A lone histidine stood among the aliphatic side chains and scattered charges of a mostly helical site on GEO10396p1, a protein from the melanogaster group of fruit flies. The binder set against it was a 63-residue miniprotein with two helices. Nothing here was measured; every structure and every effect was predicted.

Target sequence: MSSSSSEAIQLQTNDGVIHTVDMRFALQICPVRNMIMQERQKNLHTDDVIPLPRVDAKNLRFIIKWWTSVQNLDENLLTMGKRKLKQLLTAEHANHQFLLQIILAADYLQMEKFLLISTHLMADALNECESVEEIRRKFFWNKV

Starting binder: MMRVLEKIYDIALERAKRKYLEDLKKAEEEGEETVEEVERKYAEELKRAEKKKKVLVEAAEKQ

Backbone model:
């Protein structure tokens, strides 16, 4: 196994879990991209783990899954990206509170494409609600 | 947090504004609705969007 470690980046979420991701995903995360660019400017190649102190493992895994499903789409990213996001949320039985949590994580990470698509999906969900009670039920259910 | 909620709210507002402009154009061309009816619907949509924003802000403050 002689694959280059420079094509994989290690990210540590706030729960201590280490995630090995490819460089293409890592470059979608603005602060990670900036760190990589600083290392290259100094001709320094490290295998250091990059901490993501405000992101948990569940949120990062979901974002990776979405990105993997859309990374080869050249056109209609907003339409296809939103469809894939909705499919993933449905498949994982995720509620809209979870969607809000991953939007907040992506905002912290400055992931502009995910933010664009996920905020449009949230706006769709809000437009489908006819009452405040429905919003509370979908977004803020604190009991099973 | 507030930045994200503002983006979501702005998207909902833009959709309401686009609907309003479409309805206004139809009222002028087809006459099925009056301008006053279109204005009232738009005001109701803005009020509804503000209530939805308030609920989202409350949820975010509990996180």
């Amino acid at each position: 196994m002689s694959s280059s470690s420079s094509e994989a980046i290690q990210l540590q979420t706030n729960d201590g879990v280490i995630h090995t991701v490819d460089m293409r995903f890592a470059l979608q995360i603005c602060p990670v991209r900036n760190m990589i660019m600083q290392e290259r400017q100094k001709n320094l190649h490290t295998d250091d783990v990059i901490p993501l102190p405000r992101v948990d493992a569940k949120n990062l895994r979901f974002i990776i899954k979405w990105w993997t499903s859309v990374q080869n789409l050249d056109e209609n990213l907003l339409t296809m990206g939103k469809r894939k996001l909705k499919q993933l949320l449905t498949a994982e039985h995720a509620n809209h509170q979870f969607l809000l949590q991953i939007i907040l994580a992506a905002d912290y990470l400055q992931m502009e494409k995910f933010l664009l698509i996920s905020t449009h999906l949230m706006a769709d969900a809000l437009n489908e609600c006819e009452s405040v009670e429905e919003i509370r039920r979908k977004f803020f259910w604190n009991k099973v | 947090m507030m930045r994200v909620l503002e983006k979501i709210y702005d998207i909902a507002l833009e959709r309401a504004k686009r609907k309003y402009l479409e309805d206004l154009k139809k009222a002028e061309e087809e006459g099925e609705e009056t301008v006053e009816e279109v204005e009232r619907k738009y005001a109701e949509e803005l009020k509804r969007a503000e209530k939805k924003k308030k609920v989202l802000v409350e949820a975010a403050e509990k996180q």

Residues numbered up to 63 below belong to the binder, and those from 82 upward to the target. At the start, the binder's first helix laid V4, I8 and I11 along the target, flanked by salt bridges from R3 to D107 and from R15 to D124. Its second helix presented K52, V55, L56 and A59 to the stretch from L126 to F140. Each mutant was made from and compared with the reference, the best design up to that point.

Change: L5Y+I8V. Predicted hold on the target: looser. L5 had only grazed target L100, whereas I8 had rested against T119, M122 and A123. The mutant could not be placed reliably, so neither the added ring nor the shortened side chain could be singled out.

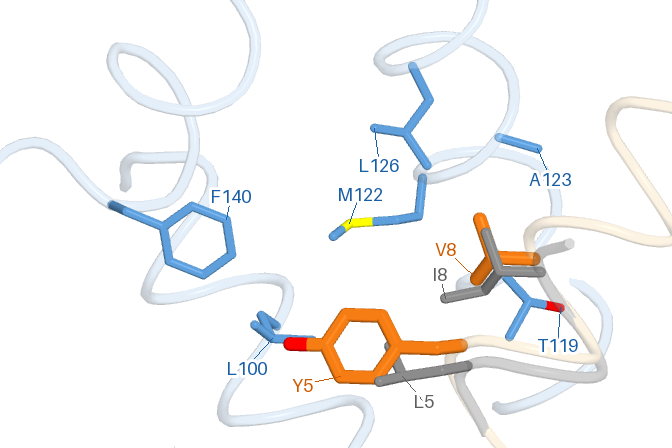
L5Y+I8V near target L100, T119, M122 and A123, with old side chains gray, new ones orange and target residues blue. These views use one predicted model apiece and draw its polar contacts as dashes; some don't hold up in repeat predictions, and the text doesn't count them.

The K53F variant gained a great deal of predicted affinity and became the reference. Neither side chain at this second-helix position made lasting contact with the target. Elsewhere, binder Q63 took over from V4 against target L104, but the contacts did not explain so large a gain.

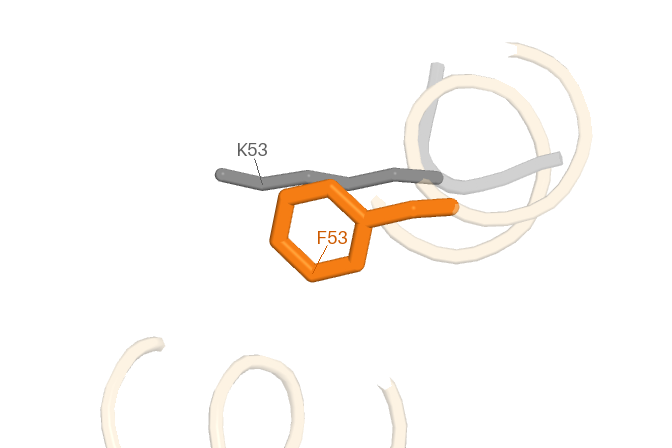
K53F, with no target residue near enough to draw.

V4Y was strongly unfavorable for modelled binding. Valine had sat against target I103 and D107, while tyrosine met I103 and L115. The binder shifted and lost the salt bridge from E58 to target R136, suggesting that the ring was too bulky for the original fit.

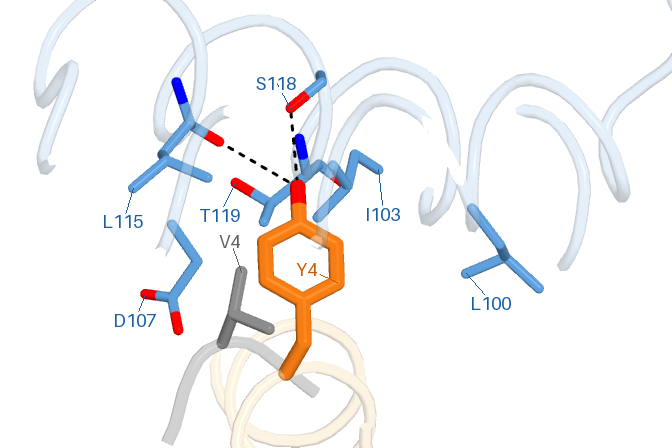
V4Y among target I103, D107, L115 and T119.

The verdict on R15K+K51W was essentially unchanged predicted binding, and the reference stayed. Like arginine, K15 paired with target D124 while lying near the positive K82. W51 extended the contact with V132 to S131 and I135, but losses elsewhere at R136 and F140 may have offset that.

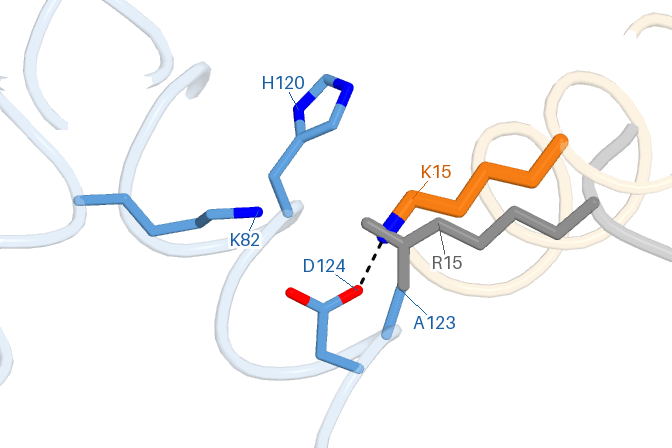
R15K beside target K82, H120, A123 and D124.

Change: V4S+A60I. Expected hold on the target: looser. S4 kept target D107 but let go of I103, while I60 settled against L100 and L104, which alanine had only brushed. Lost nonpolar contact at position 4 was a plausible cause, though I60 could have contributed.

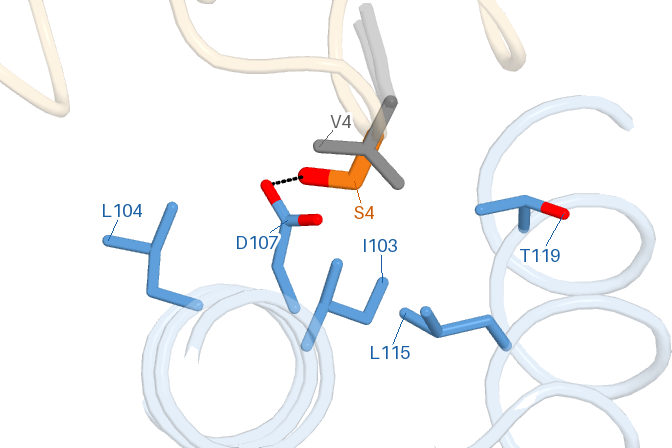
V4S near target I103, L104 and D107.

The V55A+K62R variant lost computed affinity. A55 still met target I135 but exchanged R136 for V132, and R62 gave up the contact lysine had made with F140. Both mutations may have thinned the packing along the second helix.

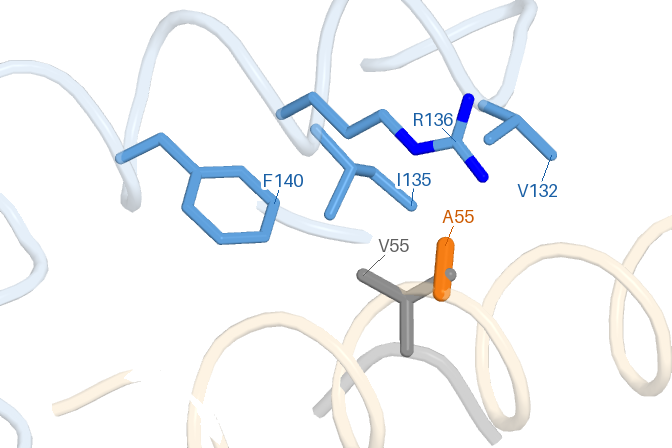
V55A facing target V132, I135, R136 and F140.

V4K+I8K was highly unfavorable for predicted binding. No dependable arrangement of the complex emerged. V4 had covered target I103 and I8 had covered M122 and A123, so the lysines probably brought charge into places where shedding water would be costly.

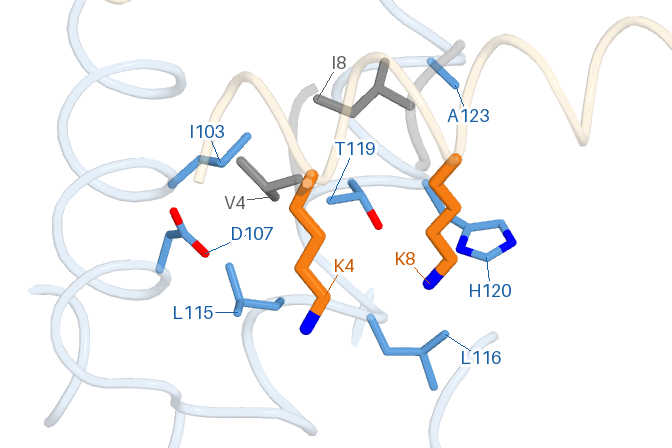
V4K+I8K laid onto the reference pose, near target I103, D107, T119 and A123.

The verdict on K52N+L56F was reduced binding in the model. The shorter N52 still touched target I135 but lost lysine's hydrogen bonds to the backbone of L126 and C129. F56 kept F139 and traded L100 for L126 and F140. New bonds from binder R48 to the target backbone apparently did not compensate.

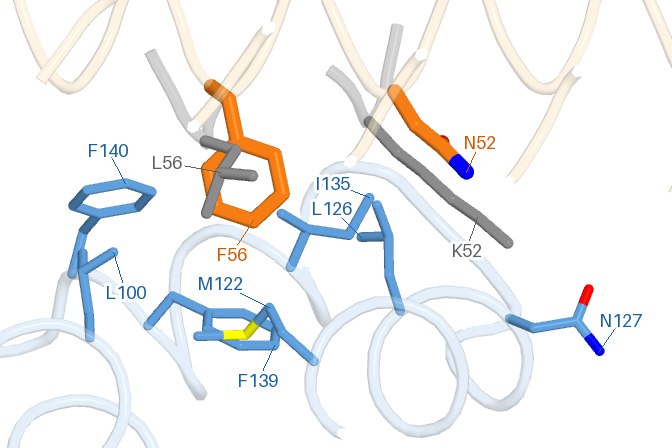
K52N+L56F among target L100, L126, I135, F139 and F140.

Change: V4A+A60I. Predicted grip on the target: looser. Alanine lost target I103 just as serine had, and I60 again reached L100 and L104. Serine's polarity alone therefore seemed an unlikely explanation for the earlier loss. Either position 4 needed more bulk or the shared A60I carried a cost.

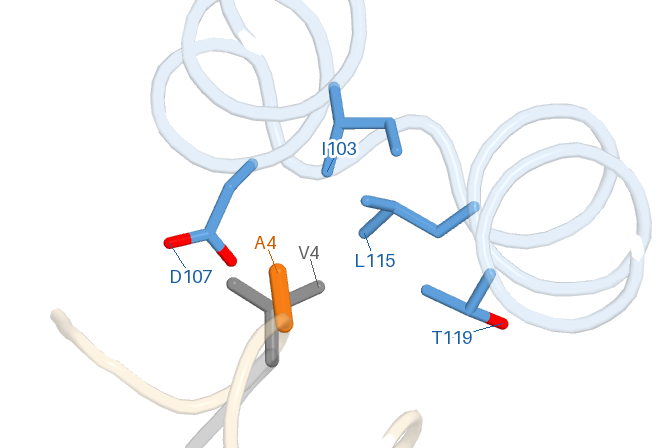
V4A near target I103, D107, L115 and T119.

The K52A+L56P variant suffered a large drop in predicted affinity, and its placement was uncertain. Alanine could not supply the hydrogen bonds from K52 to the target backbone. Proline removed the leucine that had met L100 and F139, and probably distorted the second helix too.

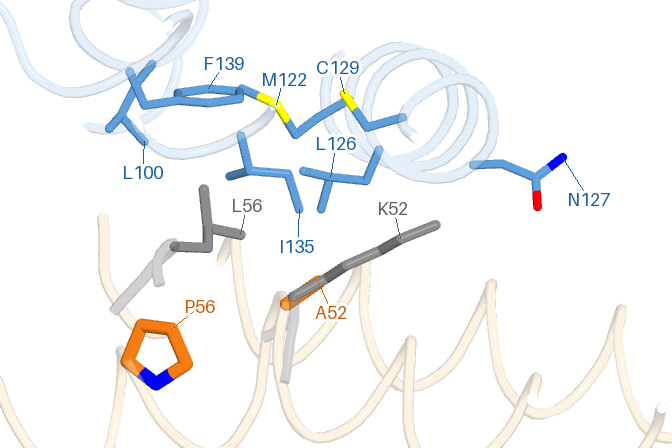
K52A+L56P superimposed on the reference pose, with target L100, L126, C129 and F139.

R48E+V55A was unfavorable for computed binding. R48 had skimmed target C129 and E130, whereas E48 made no stable contact, perhaps repelled by E130. A55 left I135 and R136 for V132. This second loss with V55A hinted that valine's bulk mattered, although the mutation had a partner both times.

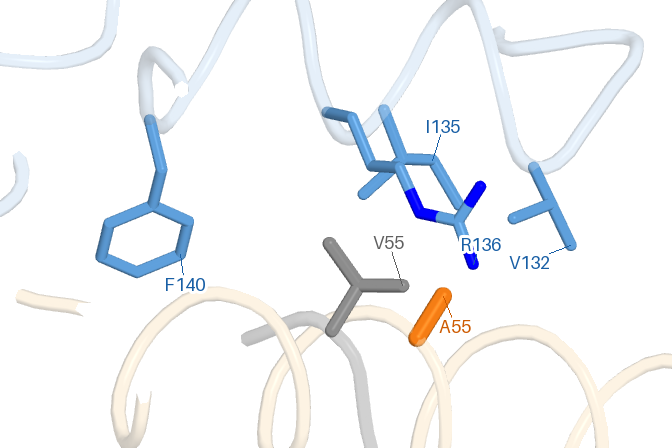
V55A beside target V132, I135, R136 and F140.

The verdict on I8L+I11H was reduced predicted binding. Both positions kept their target neighbors, with L8 adding L126 and H11 a hydrogen bond to T119. However, the binder moved, parting V55 from R136 and L56 from F139. Local gains seemed to come at the second helix's expense.

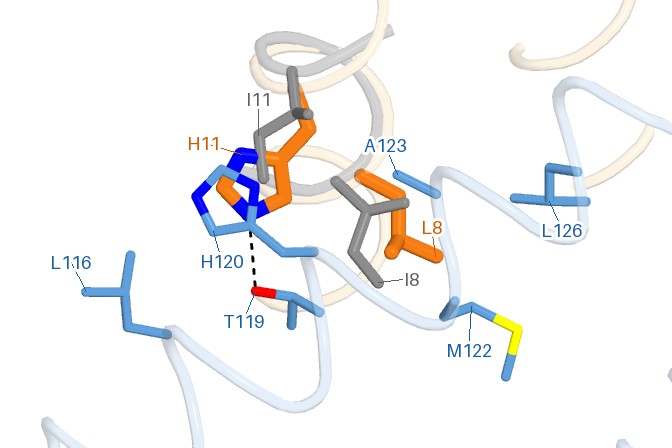
I8L+I11H along target T119, H120, M122, A123 and L126.

Change: I8R. Modelled hold on the target: far looser. Isoleucine had nestled among target T119, M122 and A123, and with arginine no convincing bound position was found. This single mutation suggested that the patch had little tolerance for a long, charged side chain.

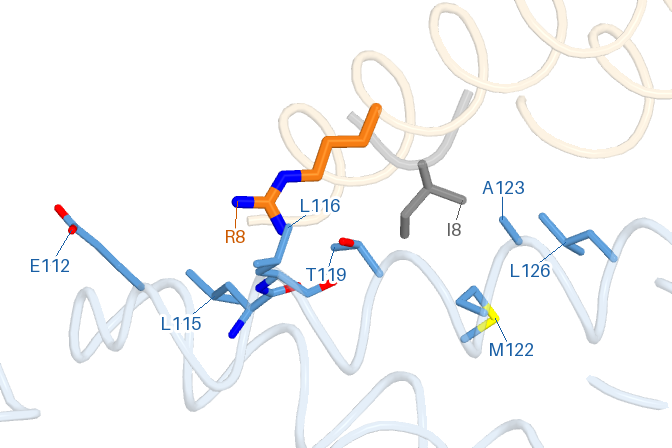
I8R laid onto the reference pose, near target T119, M122, A123 and L126.

The I8R+E58A variant lost much of its predicted affinity and likewise lacked a reliable placement. E58A removed the side chain that had paired with target R136 and leaned on F140. Since I8R alone had caused a large loss, the cost of E58A could not be judged.

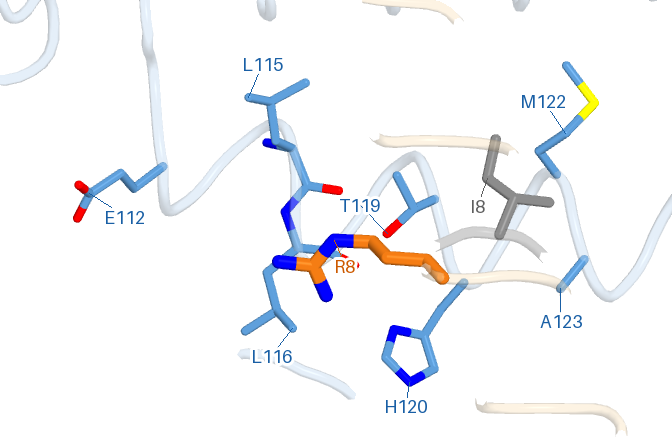
I8R from the double mutant, overlaid on the reference pose beside target T119, H120, M122 and A123.

E58Y+Q63M was about neutral for computed binding and was not kept. Y58 stayed against target F140 but forfeited the R136 salt bridge. At the binder's tail, M63 spread from L104 to Q97, L100 and Q101. The effects may have cancelled, or both may have been small.

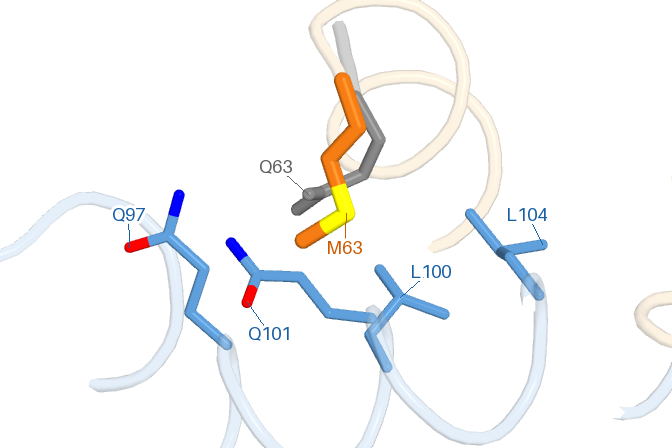
Q63M beside target Q97, L100, Q101 and L104.

The verdict on I8Q+L56I was weaker expected binding. Q8 formed hydrogen bonds to the target backbone at T119 and A123, while I56 swapped L100 and F139 for L126 and F140. Burying an amide may have cost more than those bonds returned, or the different branching at position 56 may have fitted less well.

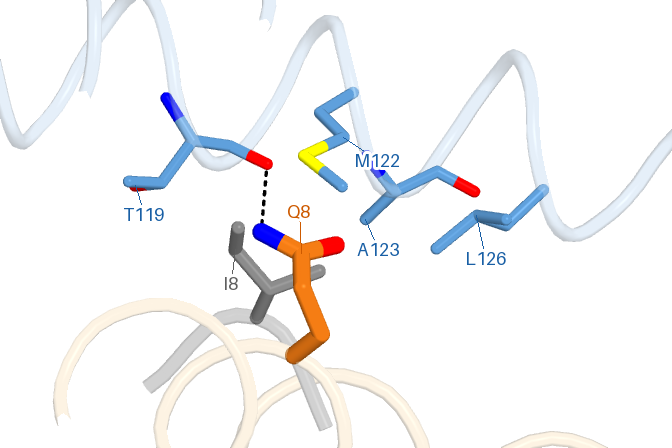
I8Q among target T119, M122, A123 and L126.

Change: M1S+I11L. Predicted hold on the target: tighter, making this the new reference. S1 gave up methionine's contact with target L104 but kept the backbone hydrogen bond to D107. L11 met T119, H120 and A123 as isoleucine had, and binder R15 gained N127. A subtly better fit was possible, but the contacts did not clearly credit either mutation.

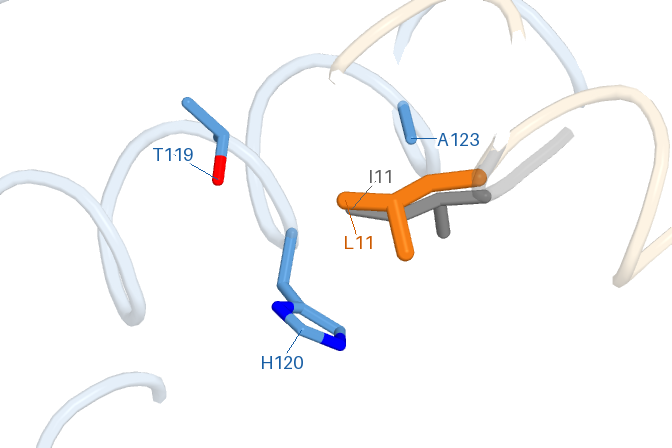
I11L against target T119, H120 and A123.

The R48L+A49I variant gained modelled affinity and was carried forward as the reference. R48 had grazed target E130, while L48 lay lightly along C129 through V132. I49 just reached L126 and N127, where alanine had made no lasting contact. Binder A12 and K52 now also met L126, so the pair may have helped close the interface around that leucine.

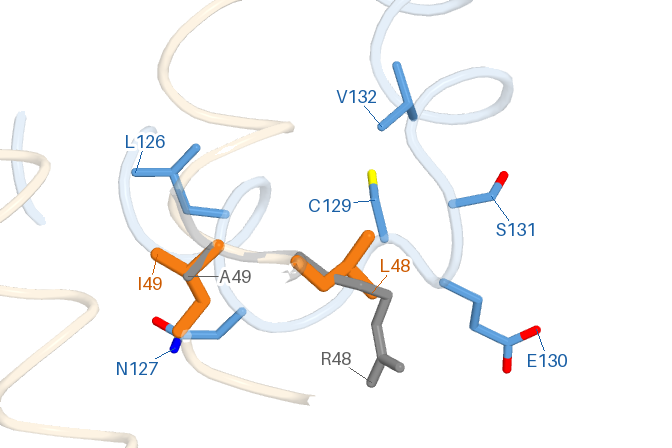
R48L+A49I near target L126, N127 and C129 through V132.

A12F was strongly unfavorable for predicted binding. On the first helix, A12 had touched target L126 and made a backbone hydrogen bond to N127. F12 met A123 and L126 but lost that bond, and binder L56 parted from M122. The ring probably wedged apart surfaces that alanine had allowed to meet.

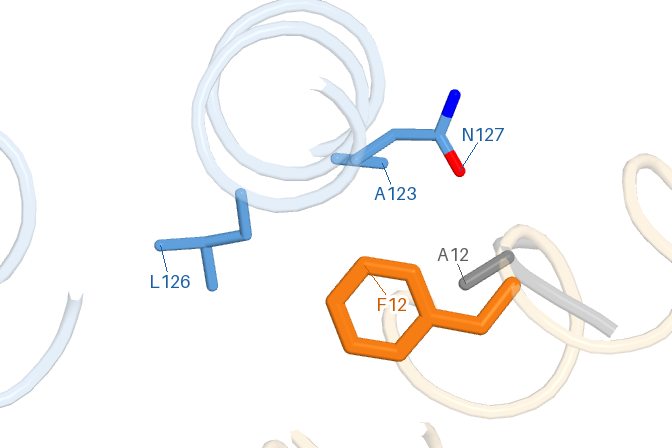
A12F beside target A123, L126 and N127.

The best design overall carried M1S+I11L+R48L+A49I+K53F. It was predicted to bind far better than the start, and its interface was modelled with confidence.

Final binder: SMRVLEKIYDLALERAKRKYLEDLKKAEEEGEETVEEVERKYAEELKLIEKKFKVLVEAAEKQ

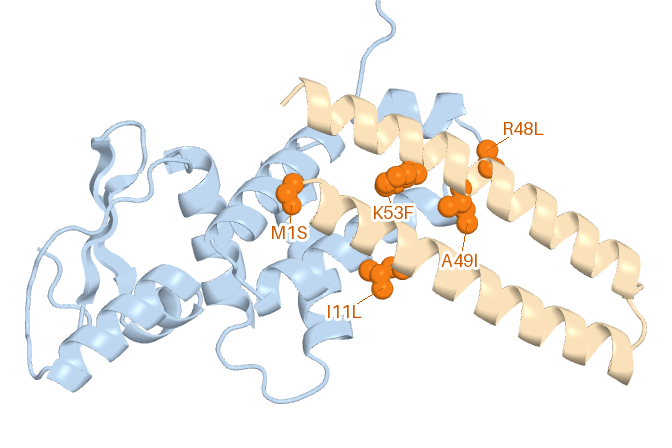
The whole final complex, with the target pale blue, the binder pale orange and side chains changed from the start as orange spheres.

For this target, the predictions favored a closely sized nonpolar core. On the binder's first helix, that meant valine at 4 against target I103, isoleucine at 8 against T119, M122 and A123, an aliphatic residue such as leucine at 11 beside H120, and a small alanine at 12 by L126. On the second, it meant valine at 55 against I135 and leucine at 56 against L100, M122 and F139, though the evidence there came from paired mutations. Larger aliphatic residues at 48 and 49 were favored together, and phenylalanine at 53 helped greatly without steadily touching the target.

Around that core, the favored design kept polar partners: S1 for target D107, a positive residue at 15 for D124, K52 for the backbone of L126 and C129, and E58 for R136, although that last bridge appeared replaceable. The predictions argued most strongly against aromatic rings at 4 or 12 and positive charge at 8. With less certainty about individual causes, they also disfavored proline at 56, lysine at 4, polar replacements at 8 or 11, and shorter side chains at 4, 52 or 55.